The surface this binder covers is mostly helical: a hydrophobic patch of phenylalanine, leucine, isoleucine and valine, bordered by charged side chains. It belongs to a FadR family transcriptional regulator from Bacillales, and our 66-residue minibinder meets it with its second and third helices.

Target sequence: MKNGFKAIEKKNIVDDVFEQIKEKIVSEEWQAGQKIPSENELCSMFNVSRVSIRSAVQKLRDLGLIATRHGKGSFVSDRATSFDIHMTAPIMNLSEKEFLDIMEFRELVEIKCIELAVLRADDDDIAAIEKALNDMKANQHDYSKYSIADYQFHLAIVKASKNELFVHIIDRLKNVYYYHLKELNRVLADMEDSLSGHSQQLEAIKSRDMEAVRRLVHEGNNNVTVQTIKRLHEQKEKR

Starting binder: MTPAEFAGLPPAEQRRVDTMRVLRAVGRIAIKMRDTFRETGAPQEWVDDIQLFILDLDRGYDEVAA

Predicted starting complex, target first:
């Protein structure tokens, strides 16, 4: 570093602007429906070129984080923080370390939430879990749509725990959770085992069987972990 | 706190203590995940999401503890 200067690239500036605006939206510092500063104002705020601002704004628009209303400016999308936001997900180079950390997180949260669901779920909660499972069945041939329903299955169990703080907090991580599930469903490609495991979890909740839900989540997560690591190593060896 | 001390709490206090324990454990794992995402070069949106999640956990913990 001390021996020279790093090149400054126009793409890096655009990405920096994009990420800062995205953070305002995701944090809800800029709320859904709020008008965002004009391109001229953004140029001044960031001290960058109009071309760079236009590129960053276009990227935000393409992802559905903002919407432009003719003659009125650009606004934070009414669904910017909802599950329905379409995100440009890079093809995952999921490291083994990232995957293992996410699985540790999942096991802690999923076991606690399903235990609480066994104790607290009402008929509406059970119906919501069943609906998500049926949506998974209906979308077995599209791993992206299947993964949305898979996320909704897990979220329905979190809601059935009747802890609103857990619901709010997990909703904050929905994008990480969704992309993780999408990658798993792509790599494992075993919709029958996934559906069987989720069906057994639903039946155990309906029968209020605490020991079964603990076992099903632990064994399911362990199996997913073992199989995913195996598949990732096989892919490395073929390279 | 010992298992006997916990069992002696009123049910509402048991639930509060359990919630705080879970939030603390999740927070530790979330920090680990954030640091891993930074080290491995995971998508910036994952880093942003986990950082915002950690901030929400801290607020939620303080609210439950109050």
């Amino acid at each position: 570093m001390k021996n020279g200067f790093k090149a400054i690239e126009k793409k890096n500036i655009v990405d920096d602007v994009f990420e800062q605006i995205k953070e305002k939206i995701v944090s809800e510092e800029w709320q859904a429906g709020q008008k965002i500063p004009s391109e001229n104002e953004l140029c001044s705020m960031f001290n960058v070129s109009r071309v760079s601002i236009r590129s960053a704004v276009q990227k935000l628009r393409d992802l559905g984080l903002i919407a432009t209303r003719h003659g009125k400016g650009s606004f934070v999308s009414d669904r910017a923080t909802s599950f329905d936001i379409h995100m440009t997900a890079p093809i995952m180079n999921l490291s083994e370390k990232e995957f293992l950390d996410i699985m540790e997180f999942r096991e802690l949260v999923e076991i606690k939430c399903i235990e609480l669901a066994v104790l607290r779920a009402d008929d509406d909660d059970i119906a919501a879990i069943e609906k998500a499972l049926n949506d998974m069945k209906a979308n077995q041939h599209d791993y992206s749509k299947y993964s949305i329903a898979d996320y909704q299955f897990h979220l329905a169990i979190v809601k059935a725990s009747k802890n609103e703080l857990f619901v709010h907090i997990i909703d904050r991580l929905k994008n990480v959770y969704y992309y993780h599930l999408k990658e798993l469903n792509r790599v494992l490609a075993d919709m029958e085992d996934s559906l069987s495991g989720h069906s057994q979890q639903l039946e155990a909740i309906k029968s209020r069987d605490m020991e079964a839900v603990r076992r099903l989540v632990h064994e399911g997560n362990n199996n997913v972990t073992v199989q995913t690591i195996k598949r990732l190593h096989e892919q490395k060896e073929k390279r | 706190m010992t298992p006997a001390e916990f069992a002696g709490l009123p049910p509402a206090e048991q639930r509060r203590v359990d919630t705080m324990r879970v939030l603390r454990a999740v927070g530790r794992i979330a920090i680990k995940m954030r640091d891993t995402f930074r080290e491995t070069g995971a998508p910036q949106e994952w880093v942003d999401d986990i950082q915002l999640f950690i901030l929400d956990l801290d607020r939620g913990y303080d609210e439950v503890a109050a």

Every structure and binding verdict here comes from computation rather than experiment. Each step makes substitutions in the reference, meaning the best binder so far, and is judged against it.

## Step 1: Ile50 and Phe53

Is p.Ile50Thr with p.Phe53Thr better, worse or a tie? Far worse, by prediction. In the reference, both residues extend from helix 3 to target Leu173, and Phe53 also meets target Phe105, Ile169 and Arg172. The variant cannot be placed reliably on the target. Small, polar threonines may cover this patch poorly, but we cannot blame either alone.

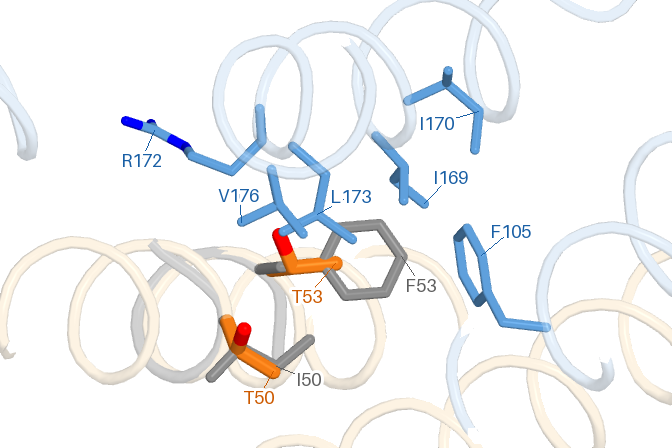
Substitutions p.Ile50Thr and p.Phe53Thr, overlaid on the reference pose near target Phe105, Ile169 and Leu173, with old side chains gray, new ones orange and target residues blue. Only one of the repeated predictions is pictured each time, with dashes for its possible hydrogen bonds; the text follows the consensus of the predictions, so the two can differ.

## Step 2: Lys32 and Asp56

Can you tell whether p.Lys32Asn with p.Asp56Glu damages the interface? Yes, predicted binding suffers greatly. Binder Lys32 forms salt bridges with target Asp101 and Glu104, while binder Asp56 pairs with target Arg172. Asparagine removes a charge, and glutamate holds one farther out. Either could matter, and there is no dependable model of the variant complex to consult.

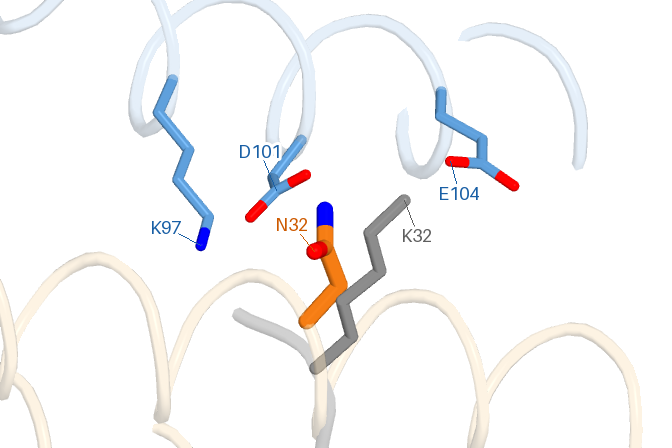
Substitution p.Lys32Asn, overlaid on the reference pose near target Lys97, Asp101 and Glu104.

## Step 3: Lys32

Is binding diminished by p.Lys32Gly alone? Yes, it is predicted to weaken, and the binder's placement becomes uncertain. Glycine has no side chain to offer target Asp101 and Glu104, and its flexibility may also loosen helix 2.

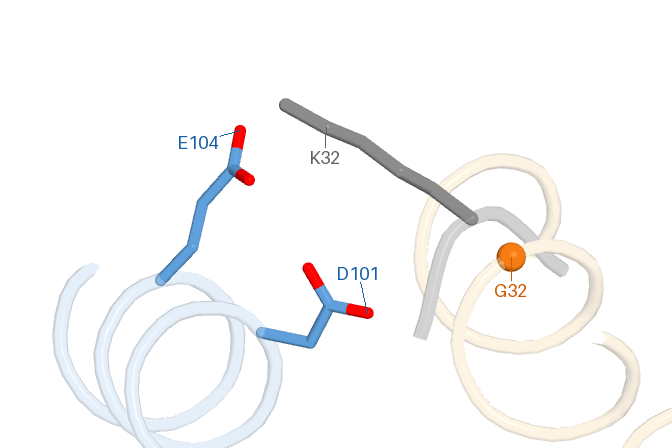
Substitution p.Lys32Gly beside target Asp101 and Glu104.

## Step 4: Leu23

Should p.Leu23Tyr go into an affinity-maturation round? Yes; it boosts predicted binding greatly. From helix 2, leucine touches target Leu165. Tyrosine keeps that contact, reaches target Phe166 and hydrogen-bonds to target Asn163. A ring with a polar tip seems well suited to a spot where hydrophobic helix meets polar loop. Tyr23 joins the reference.

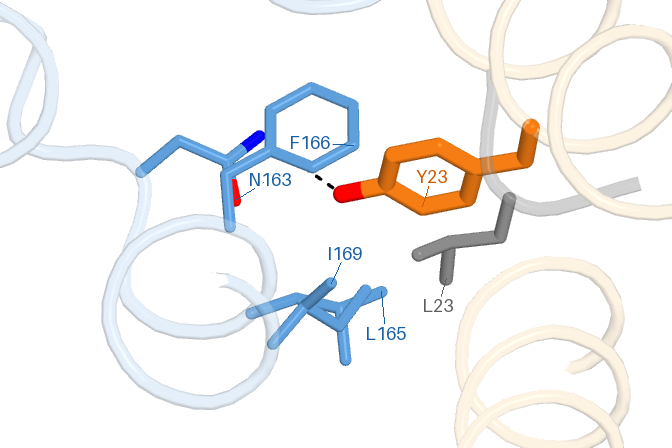
Substitution p.Leu23Tyr among target Asn163, Leu165 and Phe166.

## Step 5: Asp56 and Leu57

How would you rate p.Asp56Glu with p.Leu57Val: better, worse or level? The prediction is far worse. On helix 3, Glu56 keeps the current reference's hydrogen bond to target His168 and adds a salt bridge to target Arg172, while Val57, like leucine, touches target Ile169. Farther away, however, binder Val26 loses target Phe105 and Val109. Packing may be disturbed, though the local contacts do not explain the drop.

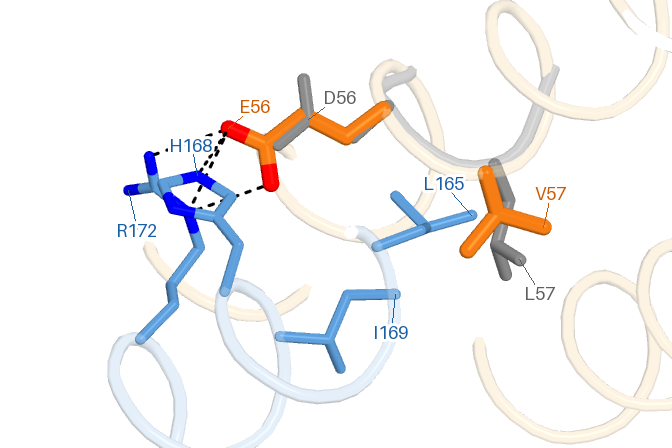
Substitutions p.Asp56Glu and p.Leu57Val near target His168, Ile169 and Arg172, with the old binder overlaid on the new pose.

## Step 6: Val26

Does p.Val26Phe harm the interface? Yes, binding is expected to suffer badly. This helix 2 valine nestles among target Phe105, Leu108, Val109 and Phe166. With phenylalanine, no convincing bound arrangement emerges. The ring is suitably hydrophobic but probably too large for the space.

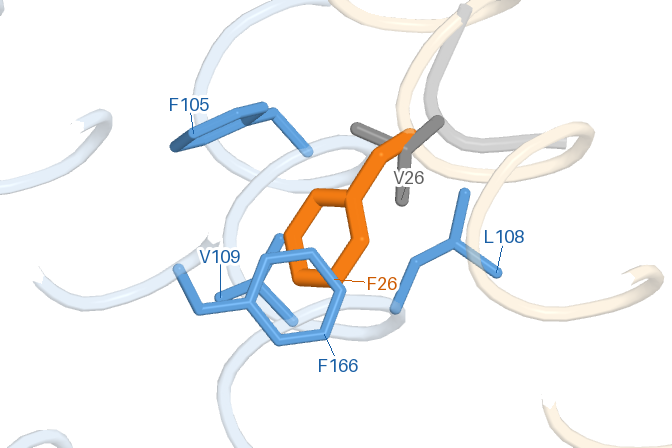
Substitution p.Val26Phe, overlaid on the reference pose among target Phe105, Leu108, Val109 and Phe166.

## Step 7: Ile29 and Thr36

Is binding reduced with p.Ile29Asn and p.Thr36Gln together? Yes, sharply, in the computation. Along helix 2, Ile29 lies against target Asp101, Glu104 and Phe105, and Thr36 hydrogen-bonds to that same aspartate. The variant's position is unresolved. A polar amide beside Phe105 could be costly, as could glutamine's extra length, and we cannot separate them.

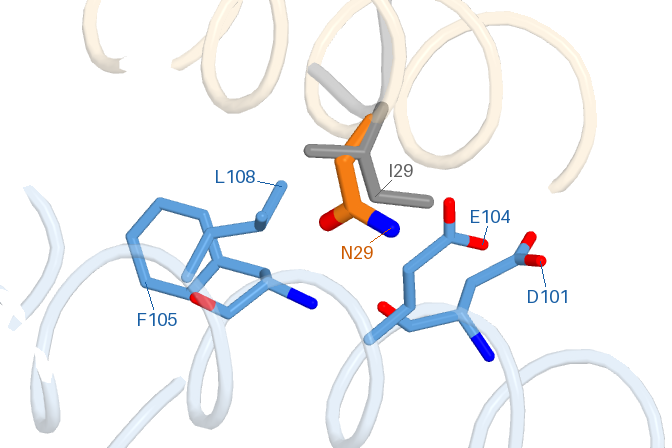
Substitution p.Ile29Asn, overlaid on the reference pose near target Asp101, Glu104 and Phe105.

## Step 8: Tyr23

Does p.Tyr23Phe belong in a maturation round? No; it severely undermines predicted binding. Phenylalanine still rests against target Leu165 and Phe166, but cannot hydrogen-bond to target Asn163. Since only the hydroxyl is removed, that bond probably supplies much of tyrosine's advantage.

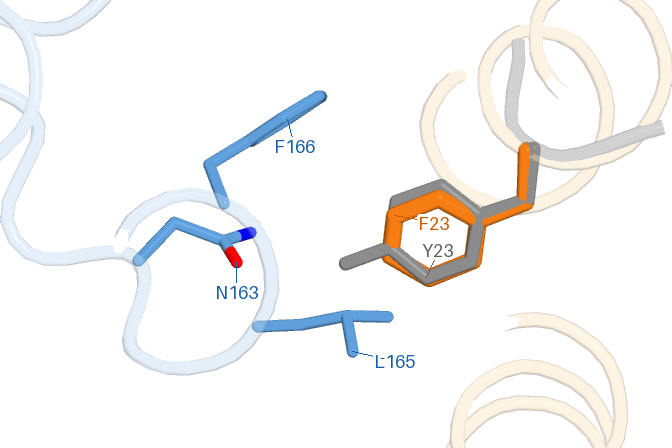
Substitution p.Tyr23Phe near target Asn163, Leu165 and Phe166, with the old binder overlaid on the new pose.

## Step 9: Thr36

Better, worse or tied: where does p.Thr36Arg fall? It computes as far worse. Arginine trades threonine's hydrogen bond to target Asp101 for a salt bridge, but brings positive charge close to target Lys97, which loses its pairing with binder Glu39. Repulsion and bulk plausibly outweigh the new attraction.

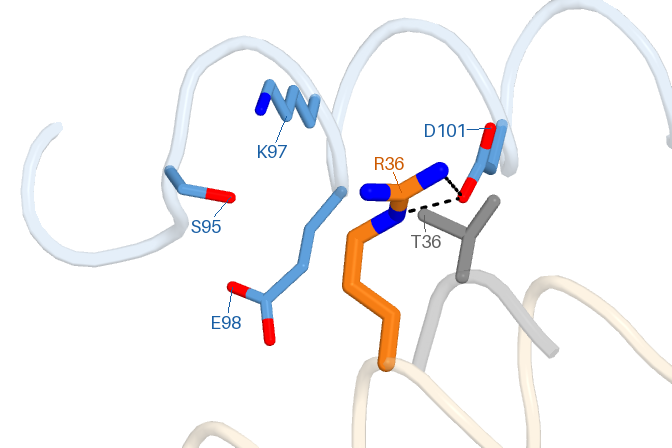
Substitution p.Thr36Arg beside target Lys97, Glu98 and Asp101.

## Step 10: Glu39

Would you say p.Glu39Gln damages the interface? No, predicted binding holds about level. The salt bridge from helix 2 to target Lys97 disappears, and glutamine finds no lasting partner. That bridge therefore seems dispensable, and its loss alone is unlikely to explain step 9. The reference keeps Glu39.

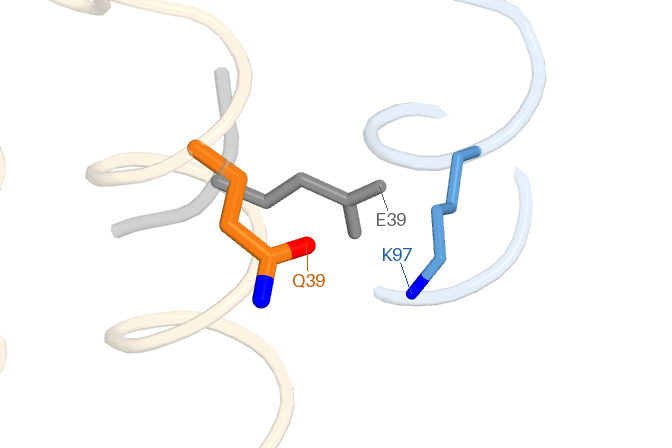
Substitution p.Glu39Gln beside target Lys97.

## Step 11: Ala12 and Trp46

Does binding weaken under p.Ala12Arg with p.Trp46Gln? Yes, the predicted loss is large, with no trustworthy placement of the binder. Ala12, on helix 2, makes no stable target contact, whereas Trp46, on helix 3, lies against target Val176 and Tyr179. Losing the broad ring is the likelier cause, although this pair cannot establish it.

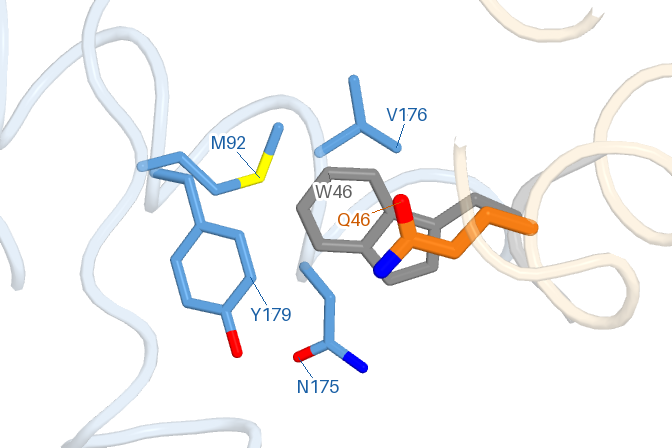
Substitution p.Trp46Gln, overlaid on the reference pose near target Met92, Asn175, Val176 and Tyr179.

## Step 12: Ile29 and Glu45

Should p.Ile29Ala with p.Glu45Asp advance to maturation? Yes; modelled binding improves. Alanine retains isoleucine's contacts with target Glu104 and Phe105 but leaves Asp101, while binder Met33 gains target Ile102. On helix 3, Glu45 only grazes target His86, and Asp45 only grazes target Thr88. A smaller residue 29 may let helix 2 settle more comfortably, but neither substitution is tested alone. Both enter the reference.

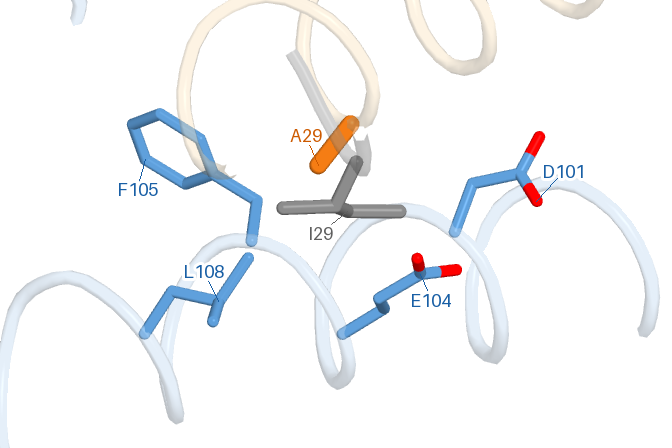
Substitution p.Ile29Ala beside target Asp101, Glu104 and Phe105.

## Step 13: Asp18

Would you call p.Asp18Thr better, worse or a tie? Worse, the computation says. This helix 2 aspartate forms a salt bridge with target Lys112, which neutral threonine scarcely brushes. Unlike the pairing in step 10, this one appears to contribute.

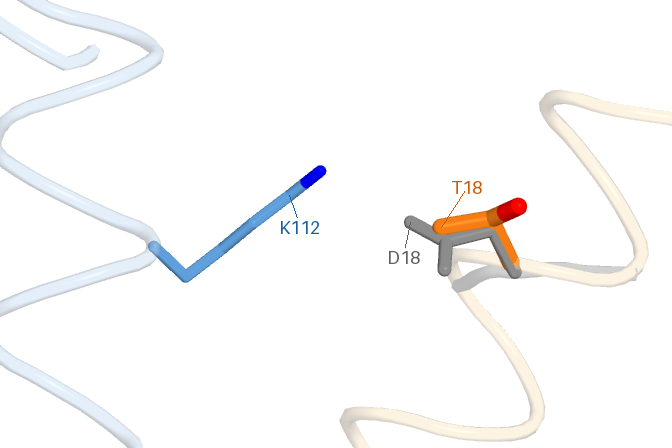
Substitution p.Asp18Thr near target Lys112, with the old binder overlaid on the new pose.

## Step 14: Phe37

Is p.Phe37Tyr damaging to the interface? No, binding is expected to stay about the same. From helix 2, either ring reaches target Glu98 and Val176, though tyrosine loses target Ile102. The hydroxyl seems tolerated but gains no hydrogen bond to the target. Phe37 stays.

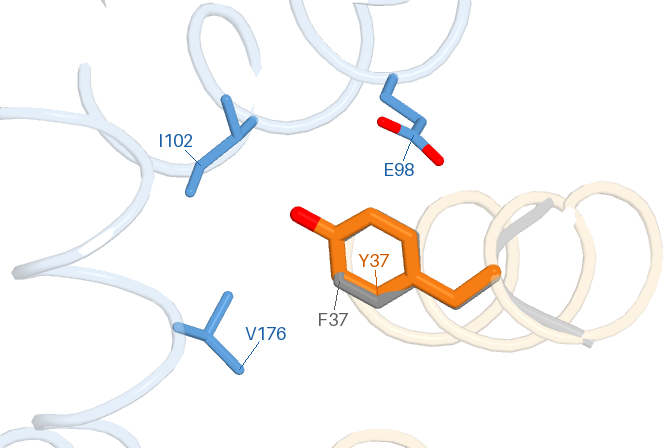
Substitution p.Phe37Tyr near target Glu98, Ile102 and Val176, with the old binder overlaid on the new pose.

## Step 15: Val22

Is binding diminished in the p.Val22Glu variant? Yes, by prediction. On helix 2, valine touches target Lys112 and Phe166. Glutamate forms a salt bridge with the lysine, but gives up Phe166 and approaches the negative target Glu115. Binder Asp18 also loses its own bridge to Lys112, so the variant seems merely to swap charge pairs while sacrificing packing.

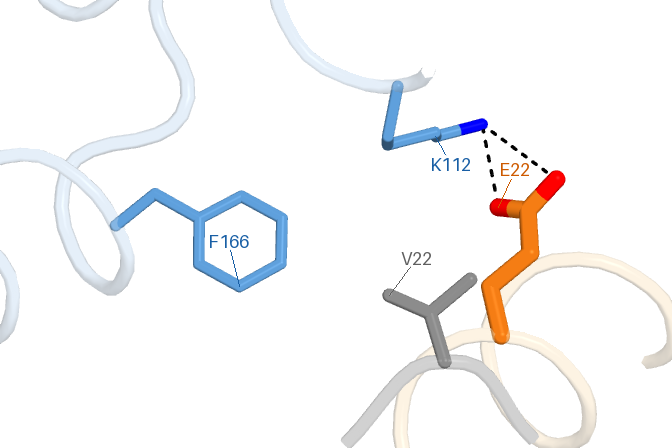
Substitution p.Val22Glu beside target Lys112 and Phe166.

## Step 16: Val22 and Gly60

Would you take p.Val22Tyr with p.Gly60Arg into maturation? No; the pair lowers predicted binding. Tyr22 keeps valine's partners and hydrogen-bonds to the backbone of target Leu108. On helix 3, Arg60 leans on target Leu165, which glycine hardly reaches. Yet binder Tyr23 loses both its bond to target Asn163 and its contact with Phe166. That may be the decisive cost, whichever substitution causes it.

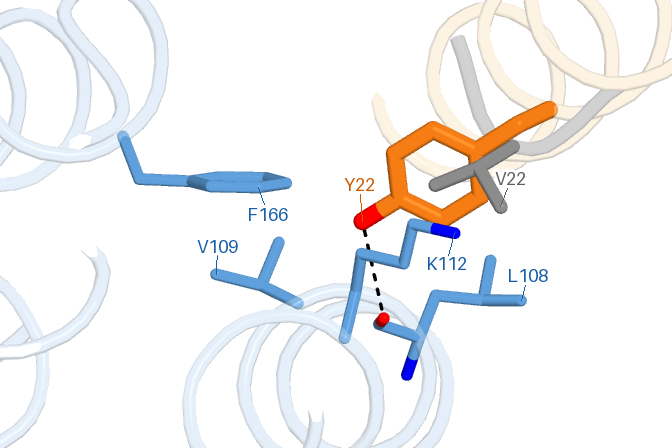
Substitution p.Val22Tyr among target Leu108, Lys112 and Phe166.

## Step 17: Phe53

Is p.Phe53Thr on its own better, worse or a tie? Better, by prediction, and it joins the reference. Phenylalanine touches target Phe105, Ile169 and Leu173. Threonine keeps Ile169 and hydrogen-bonds to target Arg172, while the binder shifts and its Ala30 meets Phe105. The new bond and repacking may more than repay the lost ring. Step 1 includes this same substitution, so its poor result may reflect the accompanying p.Ile50Thr, the earlier background, or both.

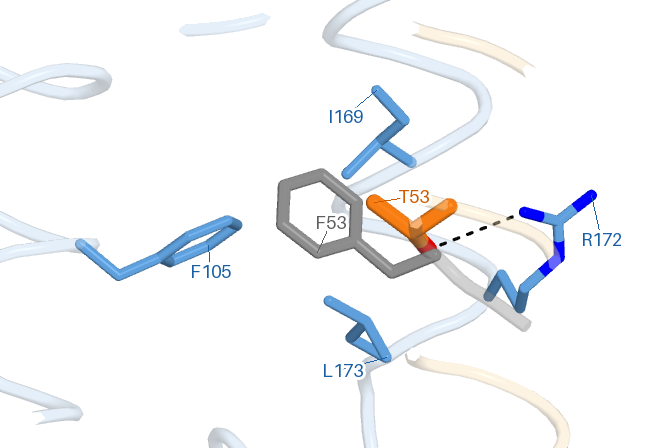
Substitution p.Phe53Thr among target Phe105, Ile169, Arg172 and Leu173.

## What does this target want?

The best design overall carries p.Leu23Tyr, p.Ile29Ala, p.Glu45Asp and p.Phe53Thr. Its interface is modelled with confidence, and its predicted binding is far better than the start's.

Final binder: MTPAEFAGLPPAEQRRVDTMRVYRAVGRAAIKMRDTFRETGAPQDWVDDIQLTILDLDRGYDEVAA

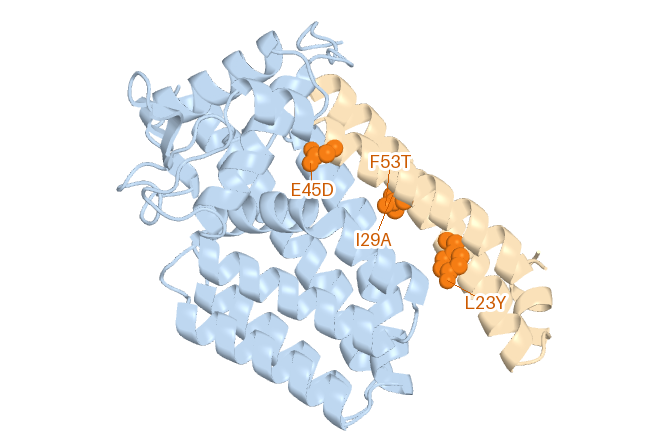
The whole final complex, with the target pale blue, the binder pale orange and side chains that differ from the start as orange spheres.

On binder helix 2, the predictions favor compact hydrophobic residues facing target Phe105 and Phe166: valines at 22 and 26 and, tested only alongside Asp45, alanine at 29. Binder Met33 and an aromatic ring at 37 extend that packing. Position 23 does best with tyrosine, whose hydroxyl reaches target Asn163. Around the rim, the favored pairings are binder Asp18 with target Lys112, binder Lys32 with target Glu104, and binder Thr36 with target Asp101. The charge at binder position 39 appears optional.

On helix 3, the predictions favor a small hydrogen-bonding threonine at 53, at least in the final background. Keeping the hydrophobic Trp46, Ile50 and Leu57 and the acidic Asp56 looks prudent, though that evidence comes only from paired substitutions. The predictions argue against bulk at binder position 26, glutamate at 22, arginine at 36, and any new contact that costs Tyr23 its hydrogen bond.